User: The target is the glycine cleavage system H protein from Synechocystis sp.: MELEHPDDLYYLDSHEYVRFDGETATIGLSAFAVDELGDIVFVELPEEGDKVEFEQSMGAVESVKAASDLYSPVTGTVIEKNSALEDQPELLNQDPYGEEGWLIKVRLDDVEDAKEGLMAAGDYRATLETGD

The starting nanobody, numbered sequentially along its chain, is: EVQLVESGGGVVQPGGSLRLSCAASGFTFSYYRMYWYRQAAGIERELIASIRIKGNTQYVDSVKGRFTISRDNSENTMYLQMNSLRAEDTGLYYCAAIKPSPIPRDFDYWGQGTLVTVSS

This is the structural model for those sequences.
């Protein structure tokens, strides 16, 4: 897995990403987060129809190393969850940005302000560098 | 060298106000989540408030509405405005910094603390 952080995504400091597409958004974990977690063994996601709120816990991810909360980078209603992760959580390791490794898709409550509080890719990448 | 230096503590009457500062040096302040903890005598440190890299804040229930955390990245400083102080707010107040991680870990840096005493 490559530790790339695509330019078109926005990121929370808890390492979730969001890809915006009009009134909807796709949510996942960055390659950095997946690499740090190691082999993913379980993912708990919100259900379709559930509300998610900016920077509120929406689920959990468990790896061989740790368990961690998932936080939503947006506020809206879940329109799709990636059910393949129930049987194949390792898809998150293999394809974090692609068609197999996303977490949920959300219909945004407020498209105009959805990017507030998120880091653009350049800013996010800078936070991953070691201080010195 | 990395430093977090708290200031602004003192003695104040119940109902009074204080503003604490946490001045940072030796690291890129804007890439860190920042936290305030307090420690009363004989008790473990307890979380009070936090502020994320992009400025979103969280508070424990006991201080919500009375305390306000903020940060000024241009001054490398975090603040805690404490209003409506109560005797139970007495303690040593620490700031702490962490680069967020997907895996739980200890804070990267701690300050030495500034004493707040609320008494008649």
């Amino acid at each position: 897995m490559e530790l790339e952080h695509p330019d078109d995504l926005y990121y929370l400091d808890s390492h979730e990403y969001v890809r915006f597409d009009g009134e909807t958004a796709t949510i996942g974990l960055s390659a950095f987060a997946v690499d740090e977690l190691g082999d993913i063994v379980f993912v708990e996601l919100p259900e379709e129809g559930d509300k998610v709120e900016f920077e509120q816990s929406m689920g959990a991810v468990e790896s061989v190393k740790a368990a961690s909360d998932l936080y939503s980078p947006v506020t809206g209603t879940v329109i799709e969850k990636n059910s393949a992760l129930e049987d194949q959580p390792e898809l998150l390791n293999q394809d974090p940005y692609g068609e197999e490794g996303w977490l949920i898709k959300v219909r945004l409550d407020d498209v105009e302000d959805a990017k507030e509080g998120l880091m653009a890719a350049g800013d996010y990448r800078a936070t991953l560098e070691t201080g010195d | 060298e990395v430093q977090l230096v708290e200031s602004g503590g003192g003695v104040v009457q119940p109902g009074g106000s204080l503003r604490l500062s946490c001045a940072a040096s030796g690291f890129t302040f804007s890439y860190y989540r920042m936290y305030w903890y307090r420690q009363a005598a004989g008790i473990e440190r307890e979380l009070i408030a936090s502020i994320r890299i992009k400025g979103n804040t969280q508070y424990v229930d006991s201080v919500k509405g009375r305390f306000t955390i903020s940060r000024d990245n241009s001054e490398n400083t975090m603040y805690l405005q404490m209003n409506s102080l109560r005797a139970e707010d007495t303690g040593l107040y620490y700031c702490a910094a962490i680069k967020p991680s997907p895996i739980p870990r200890d804070f990267d840096y701690w300050g030495q603390g500034t004493l707040v005493t609320v008494s008649s």

Advisor: All structures and binding changes here are computed predictions, not measurements.

User: What's the likely effect of R33N, R52F and P102I together in the binder?

Advisor: Likely a loss in binding. In the starting design, R33 forms a salt bridge with target D13, and R52 with both D13 and E55. P102, in CDR3, nestles among target H15, F32, A33, E36 and L37. This candidate cannot be placed reliably, so its contacts are unknown. Removing the charges or replacing the proline could each be responsible.

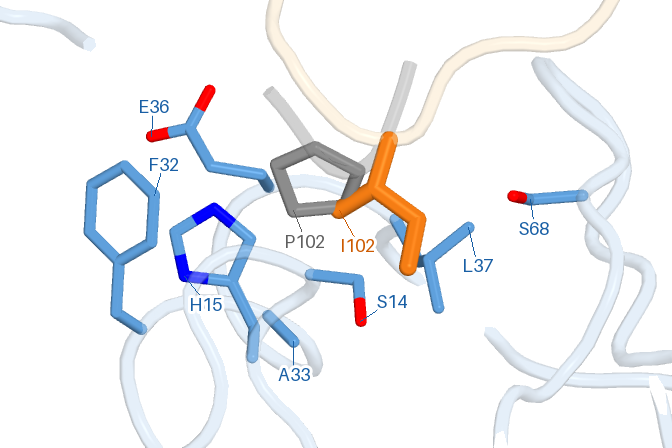
P102I is shown with the old side chain gray, the new one orange, and target residues including H15, F32 and E36 blue. Throughout, dashed lines are the polar contacts of just the one model drawn; the discussion ignores those that don't recur across predictions.

User: Does P102Q alone retain less affinity than the working design?

Advisor: Yes, it is predicted to retain less. Besides making ring contacts, P102 hydrogen-bonds through its backbone to target S68. The glutamine's placement is uncertain, but a longer, flexible, polar residue may suit this partly nonpolar site poorly.

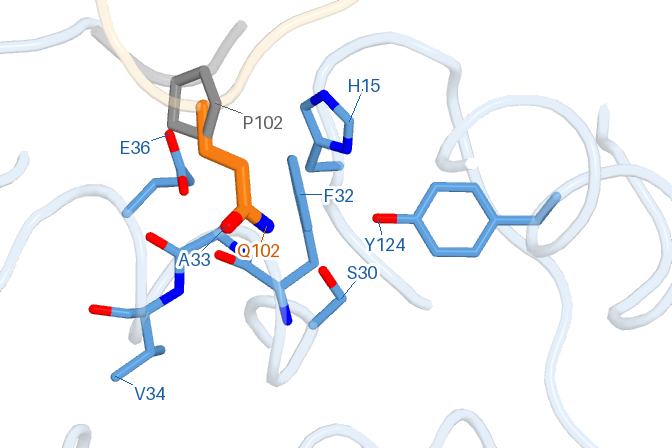
P102Q is overlaid on the earlier design's pose, near target H15, F32, A33 and E36.

User: Tighter or looser binding after R52Y?

Advisor: Looser, by prediction. Tyrosine cannot reproduce this CDR2 arginine's salt bridges to target D13 and E55. No dependable pose emerges, so a mismatch between the aromatic ring and those acids is only an inference.

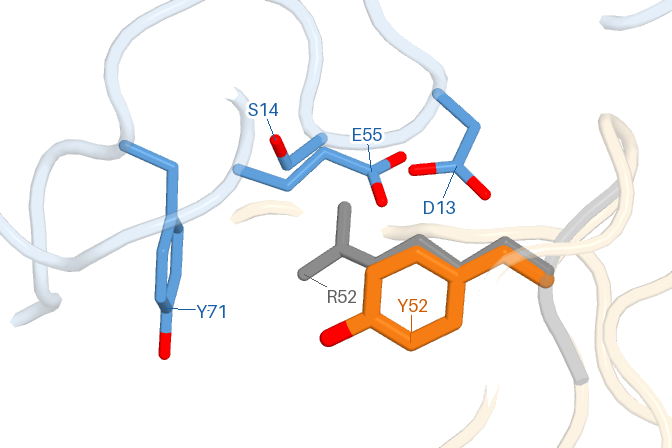
R52Y is shown beside target D13, S14, E55 and Y71.

User: Is combining N56H, S101R and I103V favourable for binding?

Advisor: No, it is modelled as unfavourable. Beforehand, binder N56 hydrogen-bonds to target E55, S101 only grazes target H15, and I103 rests against target E36, L37 and A66. The new arrangement is unresolved, and no single substitution can take the blame.

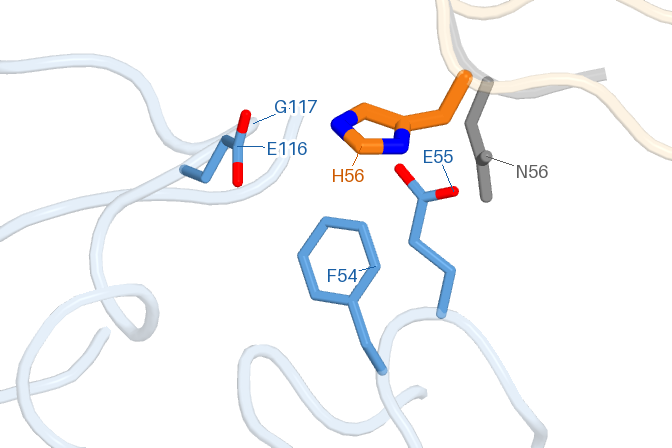
N56H is shown with target F54, E55, E116 and G117.

User: Were the binder to carry N56R, how would it fare?

Advisor: Likely worse than the working design, which is still the starting sequence. Arginine might seem a natural partner for target E55, but the candidate has no convincing pose. Asparagine's short hydrogen bond may fit the local geometry better than a long, charged side chain.

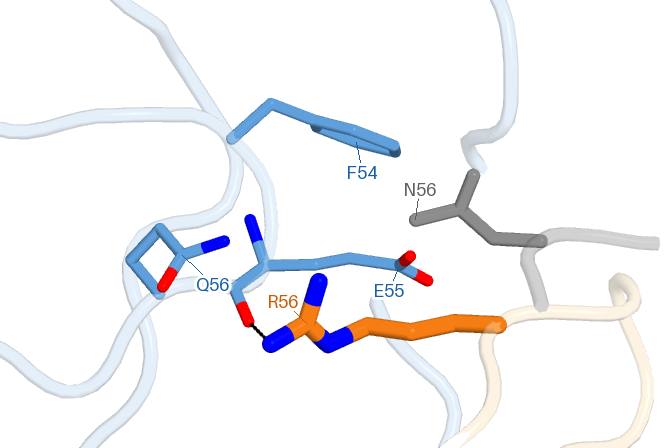
N56R is shown with target F54, E55 and Q56.

User: Determine whether binding rises after R52N, K54M and I103F.

Advisor: Yes, predicted binding rises, and this becomes the working design. N52 gives up arginine's salt bridges but still touches target D13 and hydrogen-bonds to E55. M54 keeps lysine's contacts with target G117, L118 and M119 and adds L12 and D13, so an uncharged chain may suit that partly hydrophobic patch. F103 meets the same target residues as isoleucine did. This comparison alone cannot divide the credit.

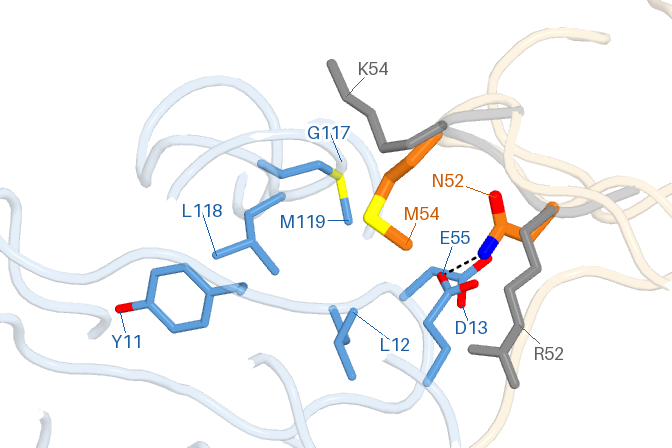
K54M and R52N are shown with target residues including L12, D13, E55 and M119.

User: What's the likely effect of I53L?

Advisor: Likely a loss in binding, so I53 stays. Both isomers touch target D13 and T127 and form a backbone hydrogen bond to D13. Nearby, however, binder M54 loses contact with target L12 and L118, while binder N56 gains a hydrogen bond to the backbone of target G117. The different branching may shift CDR2 at the expense of its packing.

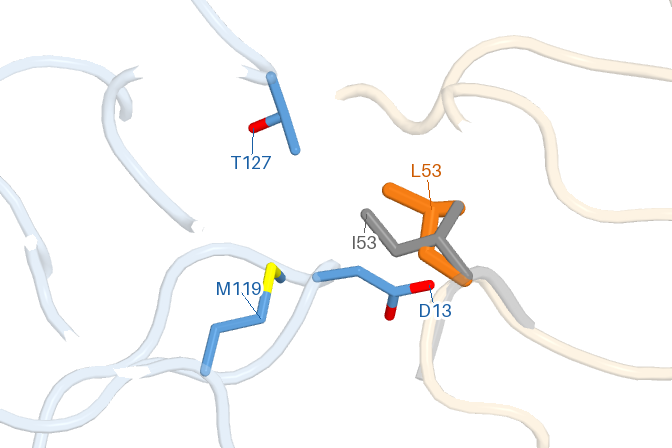
I53L is shown with target D13, M119 and T127.

User: Does a candidate with Y31I, M54D and P102H retain less affinity?

Advisor: Yes, far less is predicted. It replaces the tyrosine lying against target A126 and T127, puts a negative charge where methionine touched target L12, D13 and M119, and removes the proline ring. Any of these could hurt, and there is no trustworthy pose to distinguish them.

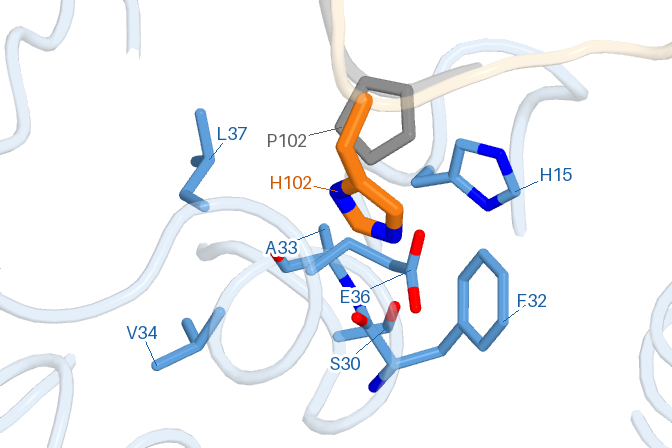
P102H is overlaid on the earlier design's pose, among target H15, F32, A33, E36 and L37.

User: Tighter or looser after N52D?

Advisor: Much looser, as modelled. Aspartate is about the size of asparagine, but brings a negative charge to a position that contacts target D13 and E55. Repulsion is a plausible cause, although the new contacts cannot be established.

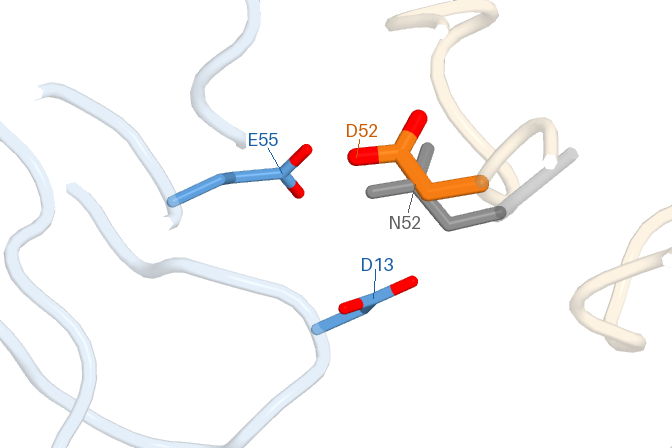
N52D is shown with target D13 and E55.

User: Is restoring the arginine with N52R favourable?

Advisor: No, it is predicted to be strongly unfavourable, so N52 stays. Although arginine formed salt bridges with target D13 and E55 in the starting design, it yields no reliable pose alongside binder M54 and F103. With the aromatic and aspartate results, this suggests that a compact, neutral, polar residue fits best, at least in this background.

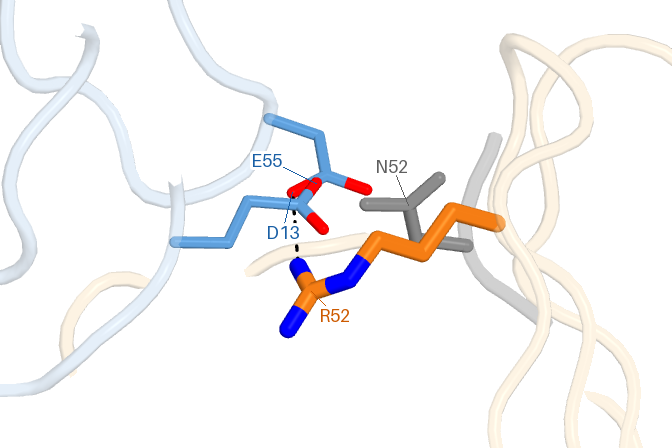
N52R is shown with target D13 and E55.

User: How would the binder fare with P102A?

Advisor: Likely far worse than the working design. There, proline contacts target H15, F32, A33 and E36; where alanine would sit is unclear. Since both small alanine and larger glutamine lose ground, proline's ring shape or its restraint on the CDR3 backbone probably matters more than size alone.

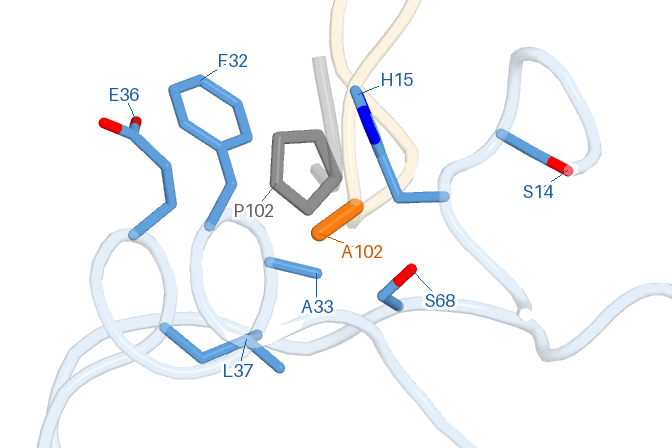
P102A is shown with target residues including H15, A33, E36 and S68.

User: Determine whether binding rises after Y31F, N52R and P102H.

Advisor: No, computed binding falls sharply, with no credible placement on the target. N52R is already costly alone, and histidine displaces the seemingly important proline. The result therefore says little about removing the hydroxyl from binder Y31.

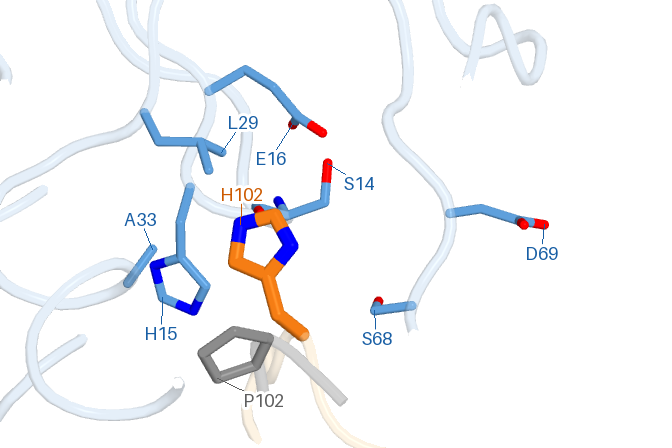
P102H is shown with target residues including H15, E16, A33 and S68.

User: What's the likely effect of F103I?

Advisor: Likely a gain in binding, and the working design takes back its original isoleucine. Both side chains lie against target E36, L37 and A66. Elsewhere, binder K99 gains a hydrogen bond to the backbone of target T127, while binder M54 loses contact with target L118. The smaller side chain may let CDR3 settle better, and the earlier triple substitution probably gained despite I103F.

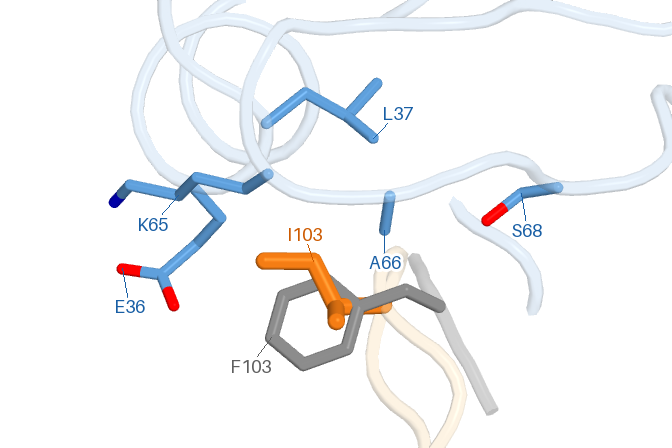
F103I is shown with target E36, L37, K65, A66 and S68.

User: Does the N56D candidate retain less affinity?

Advisor: Yes, its expected affinity is far lower, so N56 stays. Aspartate still touches target E55, but the hydrogen bond gives way to two negative charges close together, a likely source of the loss. Binder I103 also loses contact with target E36. New hydrogen bonds from binder T28 and Y32 to target D132 evidently do not compensate.

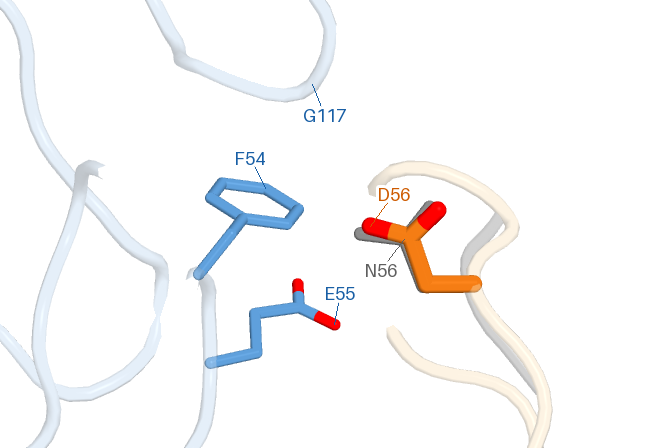
N56D is shown with target F54, E55 and G117.

User: Tighter or looser after Y31H?

Advisor: Tighter in the prediction, and H31 joins the working design. In CDR1, tyrosine touched target A126 and T127, whereas histidine touches only T127. Binder P102 also loses contact with target F32. These contacts do not explain the gain.

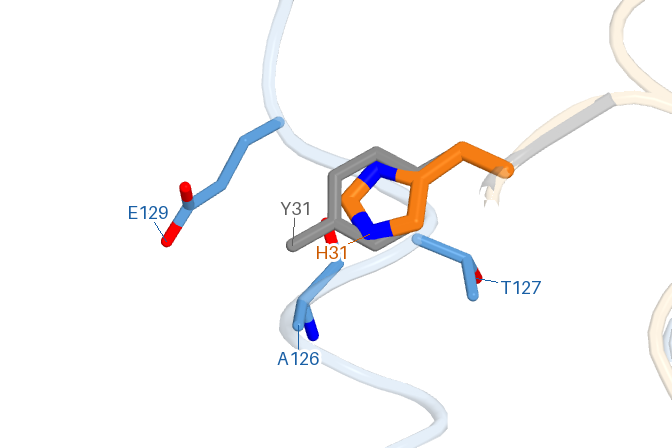
Y31H is shown with target A126, T127 and E129.

User: Which design comes out best overall?

Advisor: The one carrying Y31H, R52N and K54M. Its predicted binding is far better than the starting design's, with moderate confidence in the modelled interface.

Its sequence is: EVQLVESGGGVVQPGGSLRLSCAASGFTFSHYRMYWYRQAAGIERELIASINIMGNTQYVDSVKGRFTISRDNSENTMYLQMNSLRAEDTGLYYCAAIKPSPIPRDFDYWGQGTLVTVSS

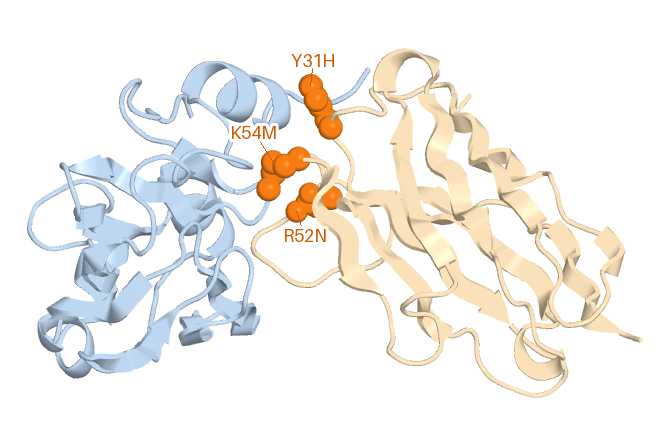
The whole final complex is shown with the target pale blue, the binder pale orange, and the Y31H, R52N and K54M side chains as orange spheres.

User: What does this target want from a binder?

Advisor: Around target D13 and E55, the predictions favour short, neutral hydrogen-bonding side chains, namely asparagine at binder positions 52 and 56. Binder R33 keeps a salt bridge to D13, though it is never varied alone. Isoleucine is preferred to leucine at 53. Methionine at 54 reaches target L12 and M119, but its separate contribution is untested.

In CDR3, the predictions favour proline at 102, against target H15, A33, E36 and L37, and isoleucine over phenylalanine at 103. Binder K99 and P100, both unvaried, add hydrogen bonds to target E129 and H15, respectively. At binder position 31, histidine is preferred to tyrosine for unclear reasons.

The predictions argue against aspartate at 52 or 56, tyrosine at 52, and replacing P102. They also discourage choosing arginine over asparagine at 52 or 56 merely because the neighbouring target residues are acidic.